# Nanobody swaps at the surface of an ASCH domain protein

A tryptophan on a β-strand, with phenylalanines nearby, marks the site where this nanobody is modelled against its target, an ASCH domain-containing protein from Alphaproteobacteria. All structures and binding effects described here come from computation, and none from experiment.

Target sequence: MPAPRDALEHFAFGDSPATADALLALVLQGKKTATCWAASQGLKGSAPNARYVVLDGAGAPRAVIESTELVQRRFDEVPADFAAEEGEGDLSRAHWAAVHEDCFTREGTFAPDMALWCERFRLVEIIGEGADQ

Starting nanobody (VHH, 122 residues): QVQLQESGGGLVQPGGSLRLSCAASGFTGYTIVESWVRQAPGEGREWVSRISGGGSSIYYADSVKGRFTIARDNVKNTLYLLMDSLKSDDTAVYYCARLVITGHGPQGRTYWGQGTQVTVSS

Co-folded model of the target and the binder:
């Protein structure tokens, strides 16, 4: 039996409540199946088959996702197919790189050769209203 | 520097009550959710309660519904867990956690306290 939602790690995408909502919408539409973060931030318990509850910008649980791949890559070596799977903009690596350079620069971690944890995932469950809000 | 510090744990008999506190300091950004999470020896973590940053959404695990109450004092920047009707199965280290979107990086980050031990035994 998969762990109940109470046992799963909860998180939110994005760098603001508004972007958390926008990126969650991409997950719910099937357009976003990958995410990344600076490896200097450490692991968040990610492993193949690990599951997470994704929250919206107001903190409400909206989805369960399951990790299917977790690899470390240099920022400048992230492949175009991974960039497209993040689901943003025109899906190009150039767009992905511009957006993520901006985010990582604000974080203070950006370098063209910075290490990223790159994670692929699948949507397992959409959480409706009334269950957990 | 951010800090979450739990207190209020201890030994209590079955049926007893405790109030846990989690004092927060140094946080900036958007608090998405604050949580109480427990871990018994040899067990995985269990999110027992969550409260949204705005306070409008509250969640309890089925194992604690009706017995535990989460509350927040925004003036003191302190999160509480009021635990009533305690059972031996509630024995665990209790952590507070805060999921924050700082505007720095592509996703929010969860900060954890050091934990406070709750032991329920006769």
């Amino acid at each position: 039996m998969p762990a109940p939602r109470d046992a799963l790690e909860h998180f939110a995408f994005g760098d603001s409540p508004a972007t958390a909502d926008a990126l969650l919408a991409l997950v719910l539409q099937g357009k976003k199946t990958a995410t990344c973060w600076a490896a200097s931030q450490g692991l968040k318990g990610s492993a193949p088959n690990a599951r997470y509850v994704v929250l919206d910008g107001a903190g409400a649980p909206r989805a369960v996702i399951e990790s299917t791949e977790l690899v470390q890559r240099r920022f400048d070596e992230v492949p175009a197919d991974f960039a497209a799977e993040e689901g943003e903009g025109d899906l190009s690596r150039a767009h992905w790189a511009a957006v993520h350079e901006d985010c990582f620069t604000r974080e203070g971690t950006f370098a063209p050769d910075m290490a990223l944890w790159c994670e692929r995932f699948r949507l397992v469950e959409i959480i409706g209203e009334g269950a957990d809000q | 520097q951010v800090q979450l510090q739990e207190s209020g744990g201890g030994l209590v008999q079955p049926g007893g009550s405790l109030r846990l506190s989690c004092a927060a300091s140094g946080f900036t950004g958007y608090t998405i959710v604050e949580s109480w999470v427990r871990q018994a020896p040899g067990e995985g973590r269990e999110w027992v309660s969550r409260i949204s940053g705005g306070g409008s959404s509250i969640y309890y695990a089925d194992s604690v519904k009706g017995r535990f109450t989460i509350a927040r004092d925004n003036v003191k920047n302190t999160l509480y867990l009021l635990m009533d009707s305690l059972k031996s199965d509630d024995t665990a280290v209790y952590y507070c956690a805060r999921l924050v979107i700082t505007g720095h990086g592509p996703q929010g980050r969860t900060y954890w306290g050091q934990g406070t031990q709750v032991t329920v035994s006769s």

Residues are numbered sequentially along each chain, without an antibody numbering scheme. Each mutant is made from, and compared with, the best design so far, initially the starting nanobody.

## CDR2 at target His10

The swap Arg50→Asn replaces a binder arginine that lies against target His10 and hydrogen-bonds to it. By the model, this mutant is far less likely to bind. It has no reliable placement on the target, so its contacts are unknown. Asparagine is probably too short to reach the histidine as arginine does.

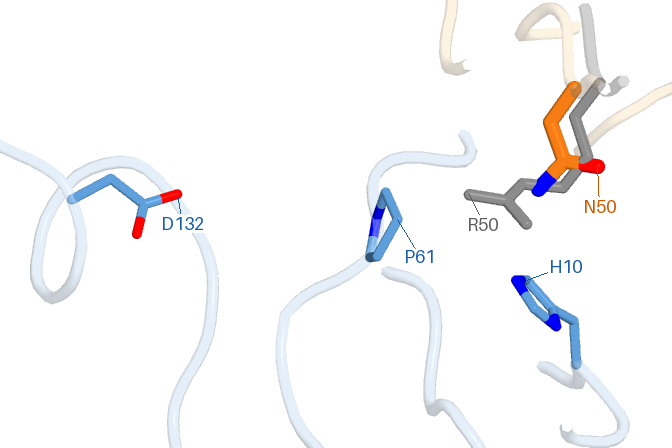
Arg50→Asn near target His10 and Pro61, with the old side chain in gray, the new one in orange and target residues in blue. The close-ups each come from a single predicted structure, whose polar contacts are dashed; the description keeps to bonds found in a majority of the models.

## CDR3 between the target's loop and helix

Binder Ile101 rests on Asp15 and Ser16 in a target loop, and Ile101→Lys gives it a long, charged side chain. The mutant is predicted to be less likely to bind. No dependable complex emerges. Although Asp15 might seem a natural partner for lysine, the position may depend more on nonpolar packing than on charge.

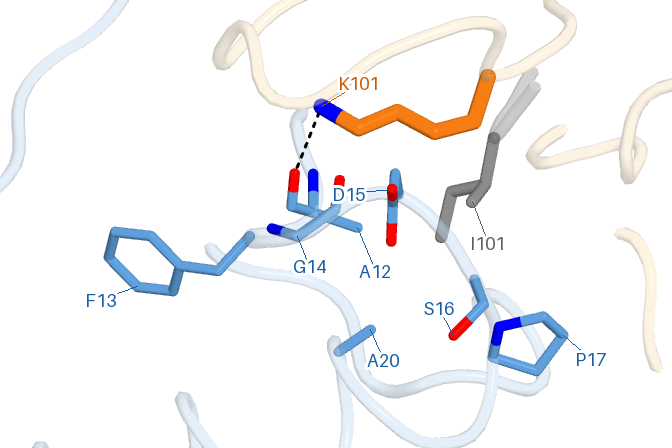
Ile101→Lys beside the target stretch from Ala12 to Pro17.

Pro106→Gly removes a binder ring that sits against target Trp37 and Phe104, at a residue whose backbone hydrogen-bonds to that of target Gly14. Binding becomes less likely in the model, which cannot settle on a bound arrangement. Glycine presumably gives up both the aromatic packing and the stiffness that proline lends the loop.

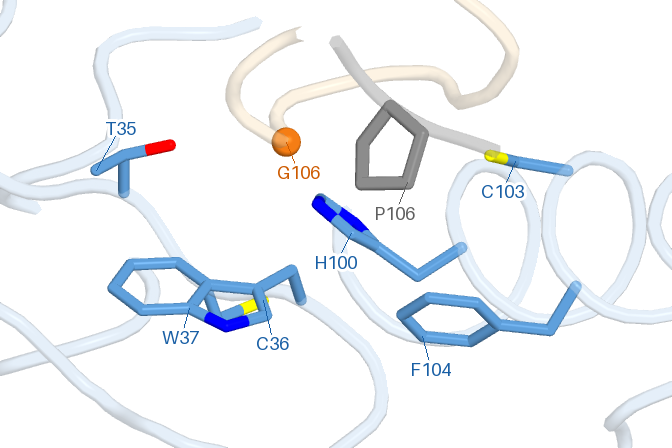
Pro106→Gly with target Trp37, His100, Cys103 and Phe104.

Pro106→Ser puts a small hydroxyl side chain in place of the same ring, next to target Trp37 and Phe104. The model rates this mutant less likely to bind and leaves its position uncertain. Serine, like glycine, probably cannot supply the rigid, nonpolar surface that suits these aromatic residues.

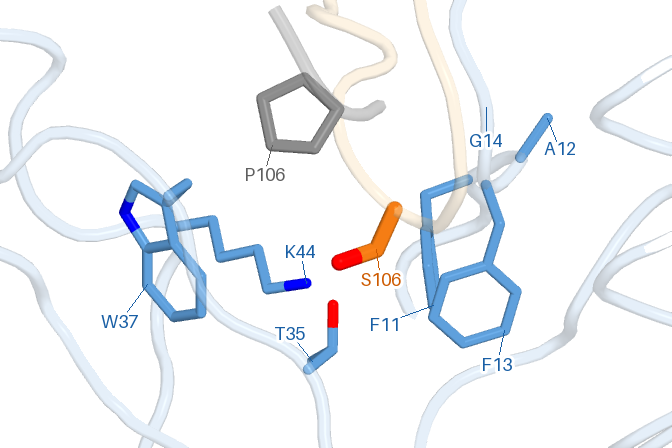
Pro106→Ser, laid onto the earlier design's pose, near target Phe13, Gly14 and Trp37.

Binder Gly105 only grazes target Gly14, Asp15, Cys103 and Glu107, and Gly105→Tyr adds a large ring there. The predicted chance of binding falls. With no trustworthy structure to inspect, one plausible reading is that tyrosine does not fit between the target's loop and helix.

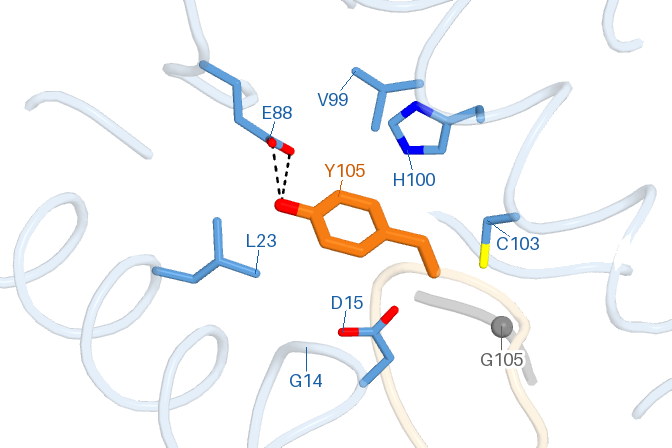
Gly105→Tyr among target Gly14, Asp15, Leu23 and Cys103.

Gly103→Tyr alters a binder glycine whose backbone hydrogen-bonds to target Arg106. This mutant comes out of the model less likely to bind. Its contacts cannot be assigned, but the loop may need a backbone shape that glycine adopts more easily than other residues.

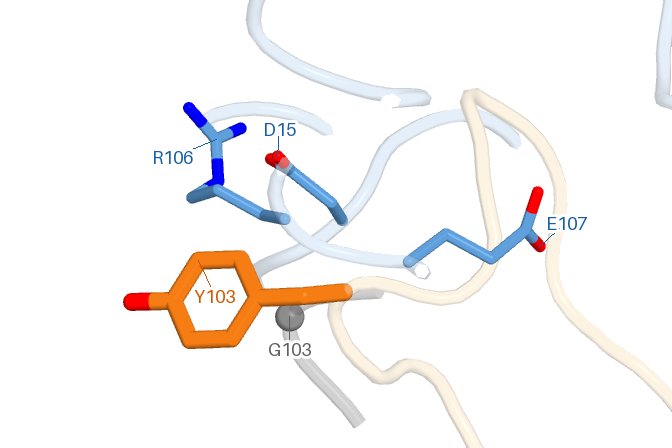
Gly103→Tyr with target Asp15, Arg106 and Glu107.

Near the base of CDR3, Leu99→Phe enlarges the binder side chain that meets target Phe11. Binding is far less likely, by the model, and no convincing complex forms. Aromatic rings often pair well, but a broad, flat ring may not fit the space that leucine fills.

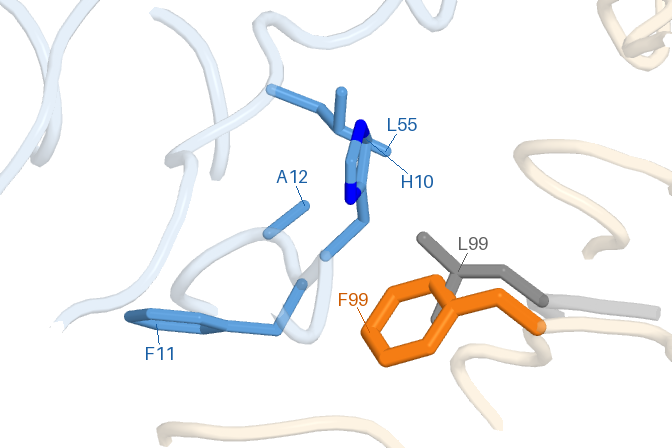
Leu99→Phe with target His10, Phe11, Ala12 and Leu55.

Gly103→Arg places a positive side chain on the binder residue whose backbone bonds to target Arg106. The model finds the mutant less likely to bind and cannot place it with confidence. Repulsion from Arg106 could contribute, although the similar result with neutral tyrosine points to the loss of glycine itself.

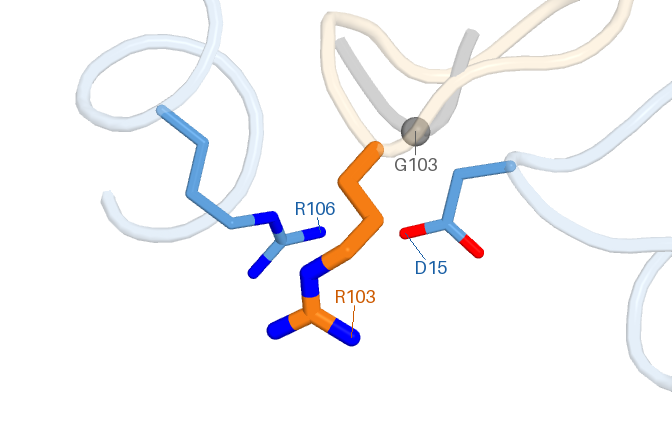
Gly103→Arg near target Asp15 and Arg106.

Ile101→Ser shrinks the binder side chain lying on target Asp15 and Ser16 and makes it polar. The result is a design less likely to bind in the model, with an unresolved interface. Together with the lysine mutant, it suggests that this position needs nonpolar bulk.

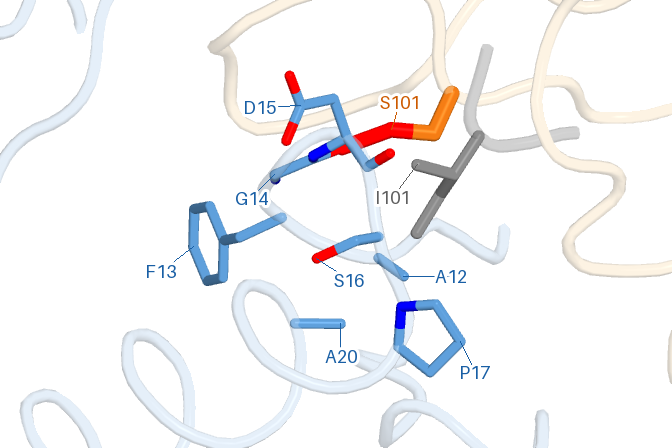
Ile101→Ser alongside target Asp15, Ser16 and Pro17.

## CDR2 at target Asp6

Binder Tyr59 leans on target Asp6 and hydrogen-bonds to it, and Tyr59→Leu substitutes a purely aliphatic side chain. By the model, the mutant is less likely to bind. Its bound geometry is uncertain, but leucine has no hydroxyl to offer the aspartate, which may account for the drop. The starting nanobody remains the best design so far.

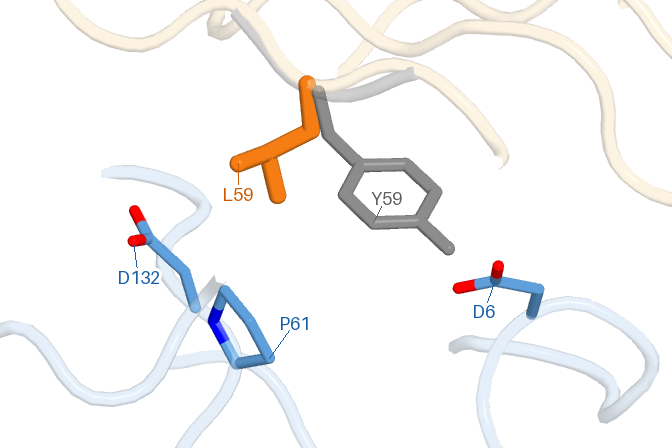
Tyr59→Leu with target Asp6 and Pro61.

## CDR3 around target Asp15

Ile101→Leu moves the branch point of the binder side chain that touches target Asp15 and Ser16. This mutant is more likely to bind, by the model, and becomes the best design so far. Leu101 keeps those neighbours and also reaches target Pro17. Leucine seems to retain the nonpolar character that lysine and serine give up, in a shape that fits better than isoleucine.

Elsewhere, binder Gly103 gains a backbone hydrogen bond with target Asp15, and binder Arg50 bonds to the backbone of target Asp6. Binder Glu46 no longer sits close to the like charge of Asp6, while binder Trp47 loses its backbone bond to that residue and its contact with target Ala7.

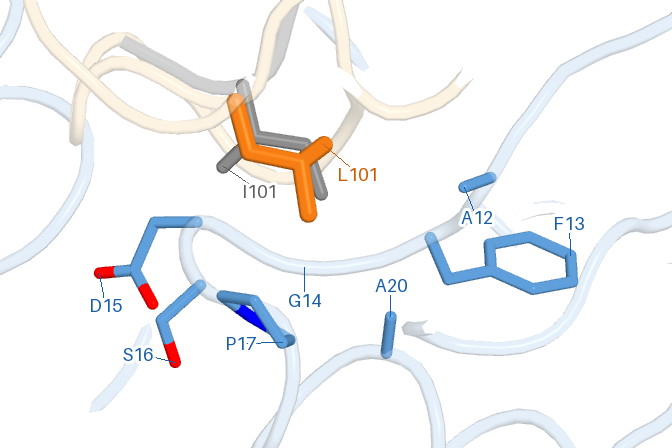
Ile101→Leu with target Asp15, Ser16, Pro17 and Ala20.

On the Leu101 design, Gly103→Pro changes a binder residue whose backbone now bonds to both target Asp15 and Arg106. The model judges binding less likely, and glycine stays. Pro103 merely brushes target Cys103 and Arg106. Binder Leu101 adds contacts with target Ala12 and Gly14, but binder Arg50 loses its bond to target Asp6. Proline lacks an amide hydrogen and restricts the backbone, so, like tyrosine and arginine, it probably disturbs a turn that favors glycine.

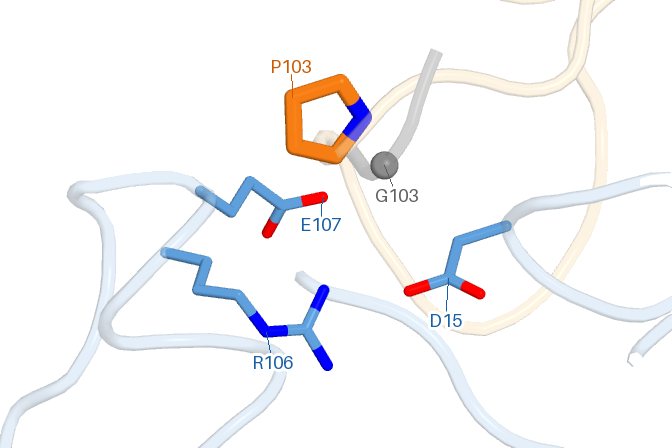
Gly103→Pro next to target Asp15, Arg106 and Glu107.

## CDR1 around target Leu55

In the best design so far, binder Ile32 contacts target Leu55 and Gly57, and Ile32→Leu changes its shape without changing its size. The predicted likelihood of binding rises, and the swap is carried forward with Leu101. Leu32 extends the contact to target Ala58 and Gly59, perhaps because branching farther from the backbone lets it spread over this loop of small residues.

Binder Trp47 regains its backbone bond with target Asp6 and gains contact with target Leu8, while binder Glu46 again approaches Asp6. Binder Tyr30 parts from target Ser16, and binder Arg50 loses its Asp6 bond and its packing against target His10, so the gain may not be purely local.

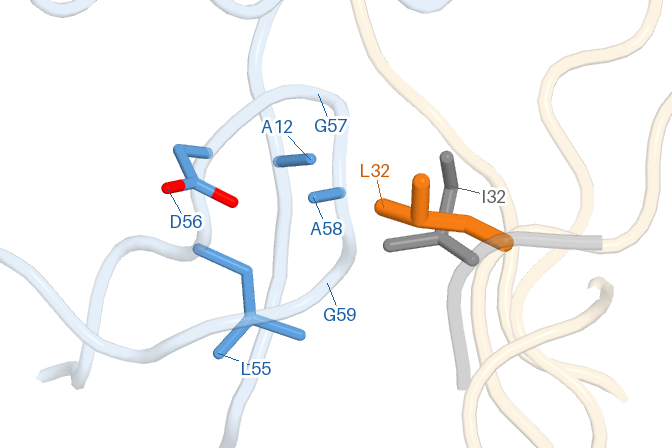
Ile32→Leu beside the target segment from Leu55 to Gly59.

## The CDR3 tip at the target helix

Binder His104 lies against target Arg106 and Glu107 and hydrogen-bonds to the Arg106 backbone. His104→Gly removes its side chain altogether. By the model, the mutant is more likely to bind, so Gly104 joins Leu32 and Leu101 in the best design so far.

The Gly104 backbone bonds to target Asp15, binder Gly105 gains a backbone bond with target Cys103, and binder Arg50 settles back against target His10. Glycine's flexibility probably lets the tip make main-chain bonds that outweigh the lost histidine contacts.

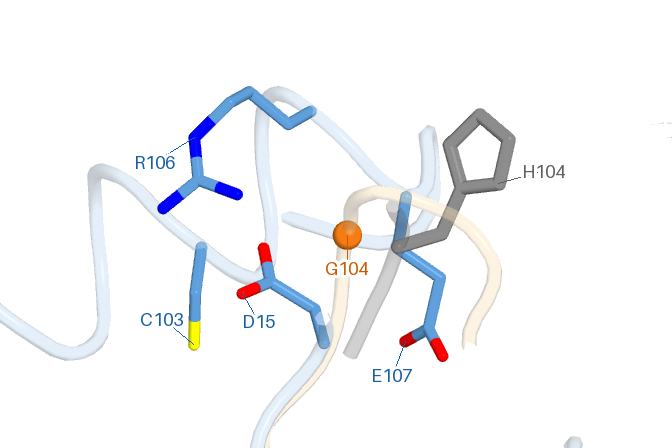
His104→Gly with target Asp15, Cys103, Arg106 and Glu107.

Gly105→Pro stiffens the binder residue whose backbone now pairs with that of target Cys103. The mutant is far less likely to bind, by the model, and is not kept. Pro105 bonds to the backbone of target Gly14 instead and presses against target Asp15 and Cys103. Binder Leu32, Trp47 and Arg50 lose packing with target Ala58, Ala7 and His10, respectively. As with tyrosine, added bulk may not suit this spot, and here it appears to shift the wider interface.

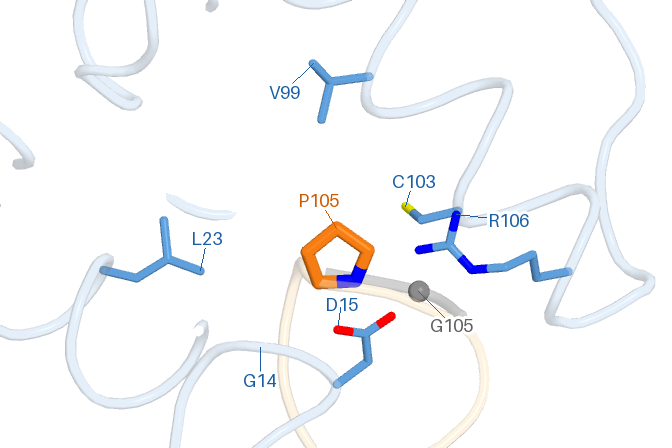
Gly105→Pro, with the old binder laid onto the new pose, near target Gly14, Asp15 and Cys103.

## The whole interface

The best design overall is Ile32→Leu/Ile101→Leu/His104→Gly. By the model, it is far more likely to bind than the starting nanobody, and its interface is predicted with confidence.

Final sequence: QVQLQESGGGLVQPGGSLRLSCAASGFTGYTLVESWVRQAPGEGREWVSRISGGGSSIYYADSVKGRFTIARDNVKNTLYLLMDSLKSDDTAVYYCARLVLTGGGPQGRTYWGQGTQVTVSS

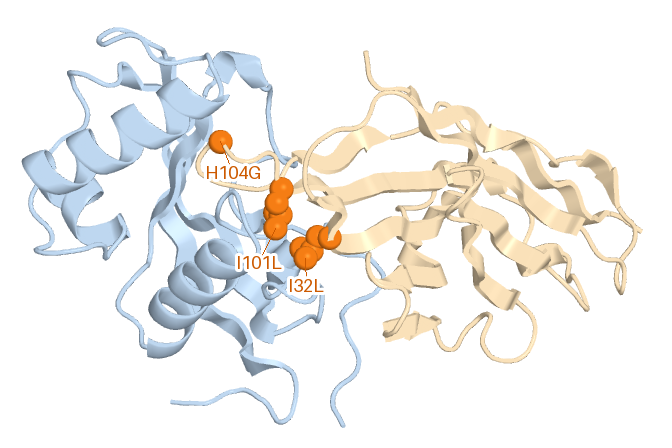
The final complex, with the target in pale blue, the binder in pale orange and Ile32→Leu/Ile101→Leu/His104→Gly as orange spheres.

The predictions favor a CDR3 that engages this target largely through its backbone. Binder glycines at 103, 104 and 105 bond to target Asp15, Arg106 and Cys103, and binder Pro106 then sets a rigid ring against target Trp37 and Phe104. Among the residues compared, leucine is preferred at binder positions 32, 99 and 101, facing target Leu55 and its adjoining loop, Phe11, and Asp15 to Pro17, respectively. In CDR2, the model favors the long, hydrogen-bonding side chains of Arg50 and Tyr59, opposite target His10 and Asp6. Binder framework residues Arg45, in a salt bridge with target Glu9, and Trp47 also take part, though no swap tests them.

The predictions argue against bulk or proline at binder positions 103 and 105, charged or small polar residues at 101, and the loss of Pro106 or Tyr59. They argue most strongly against asparagine at 50, phenylalanine at 99 and proline at 105.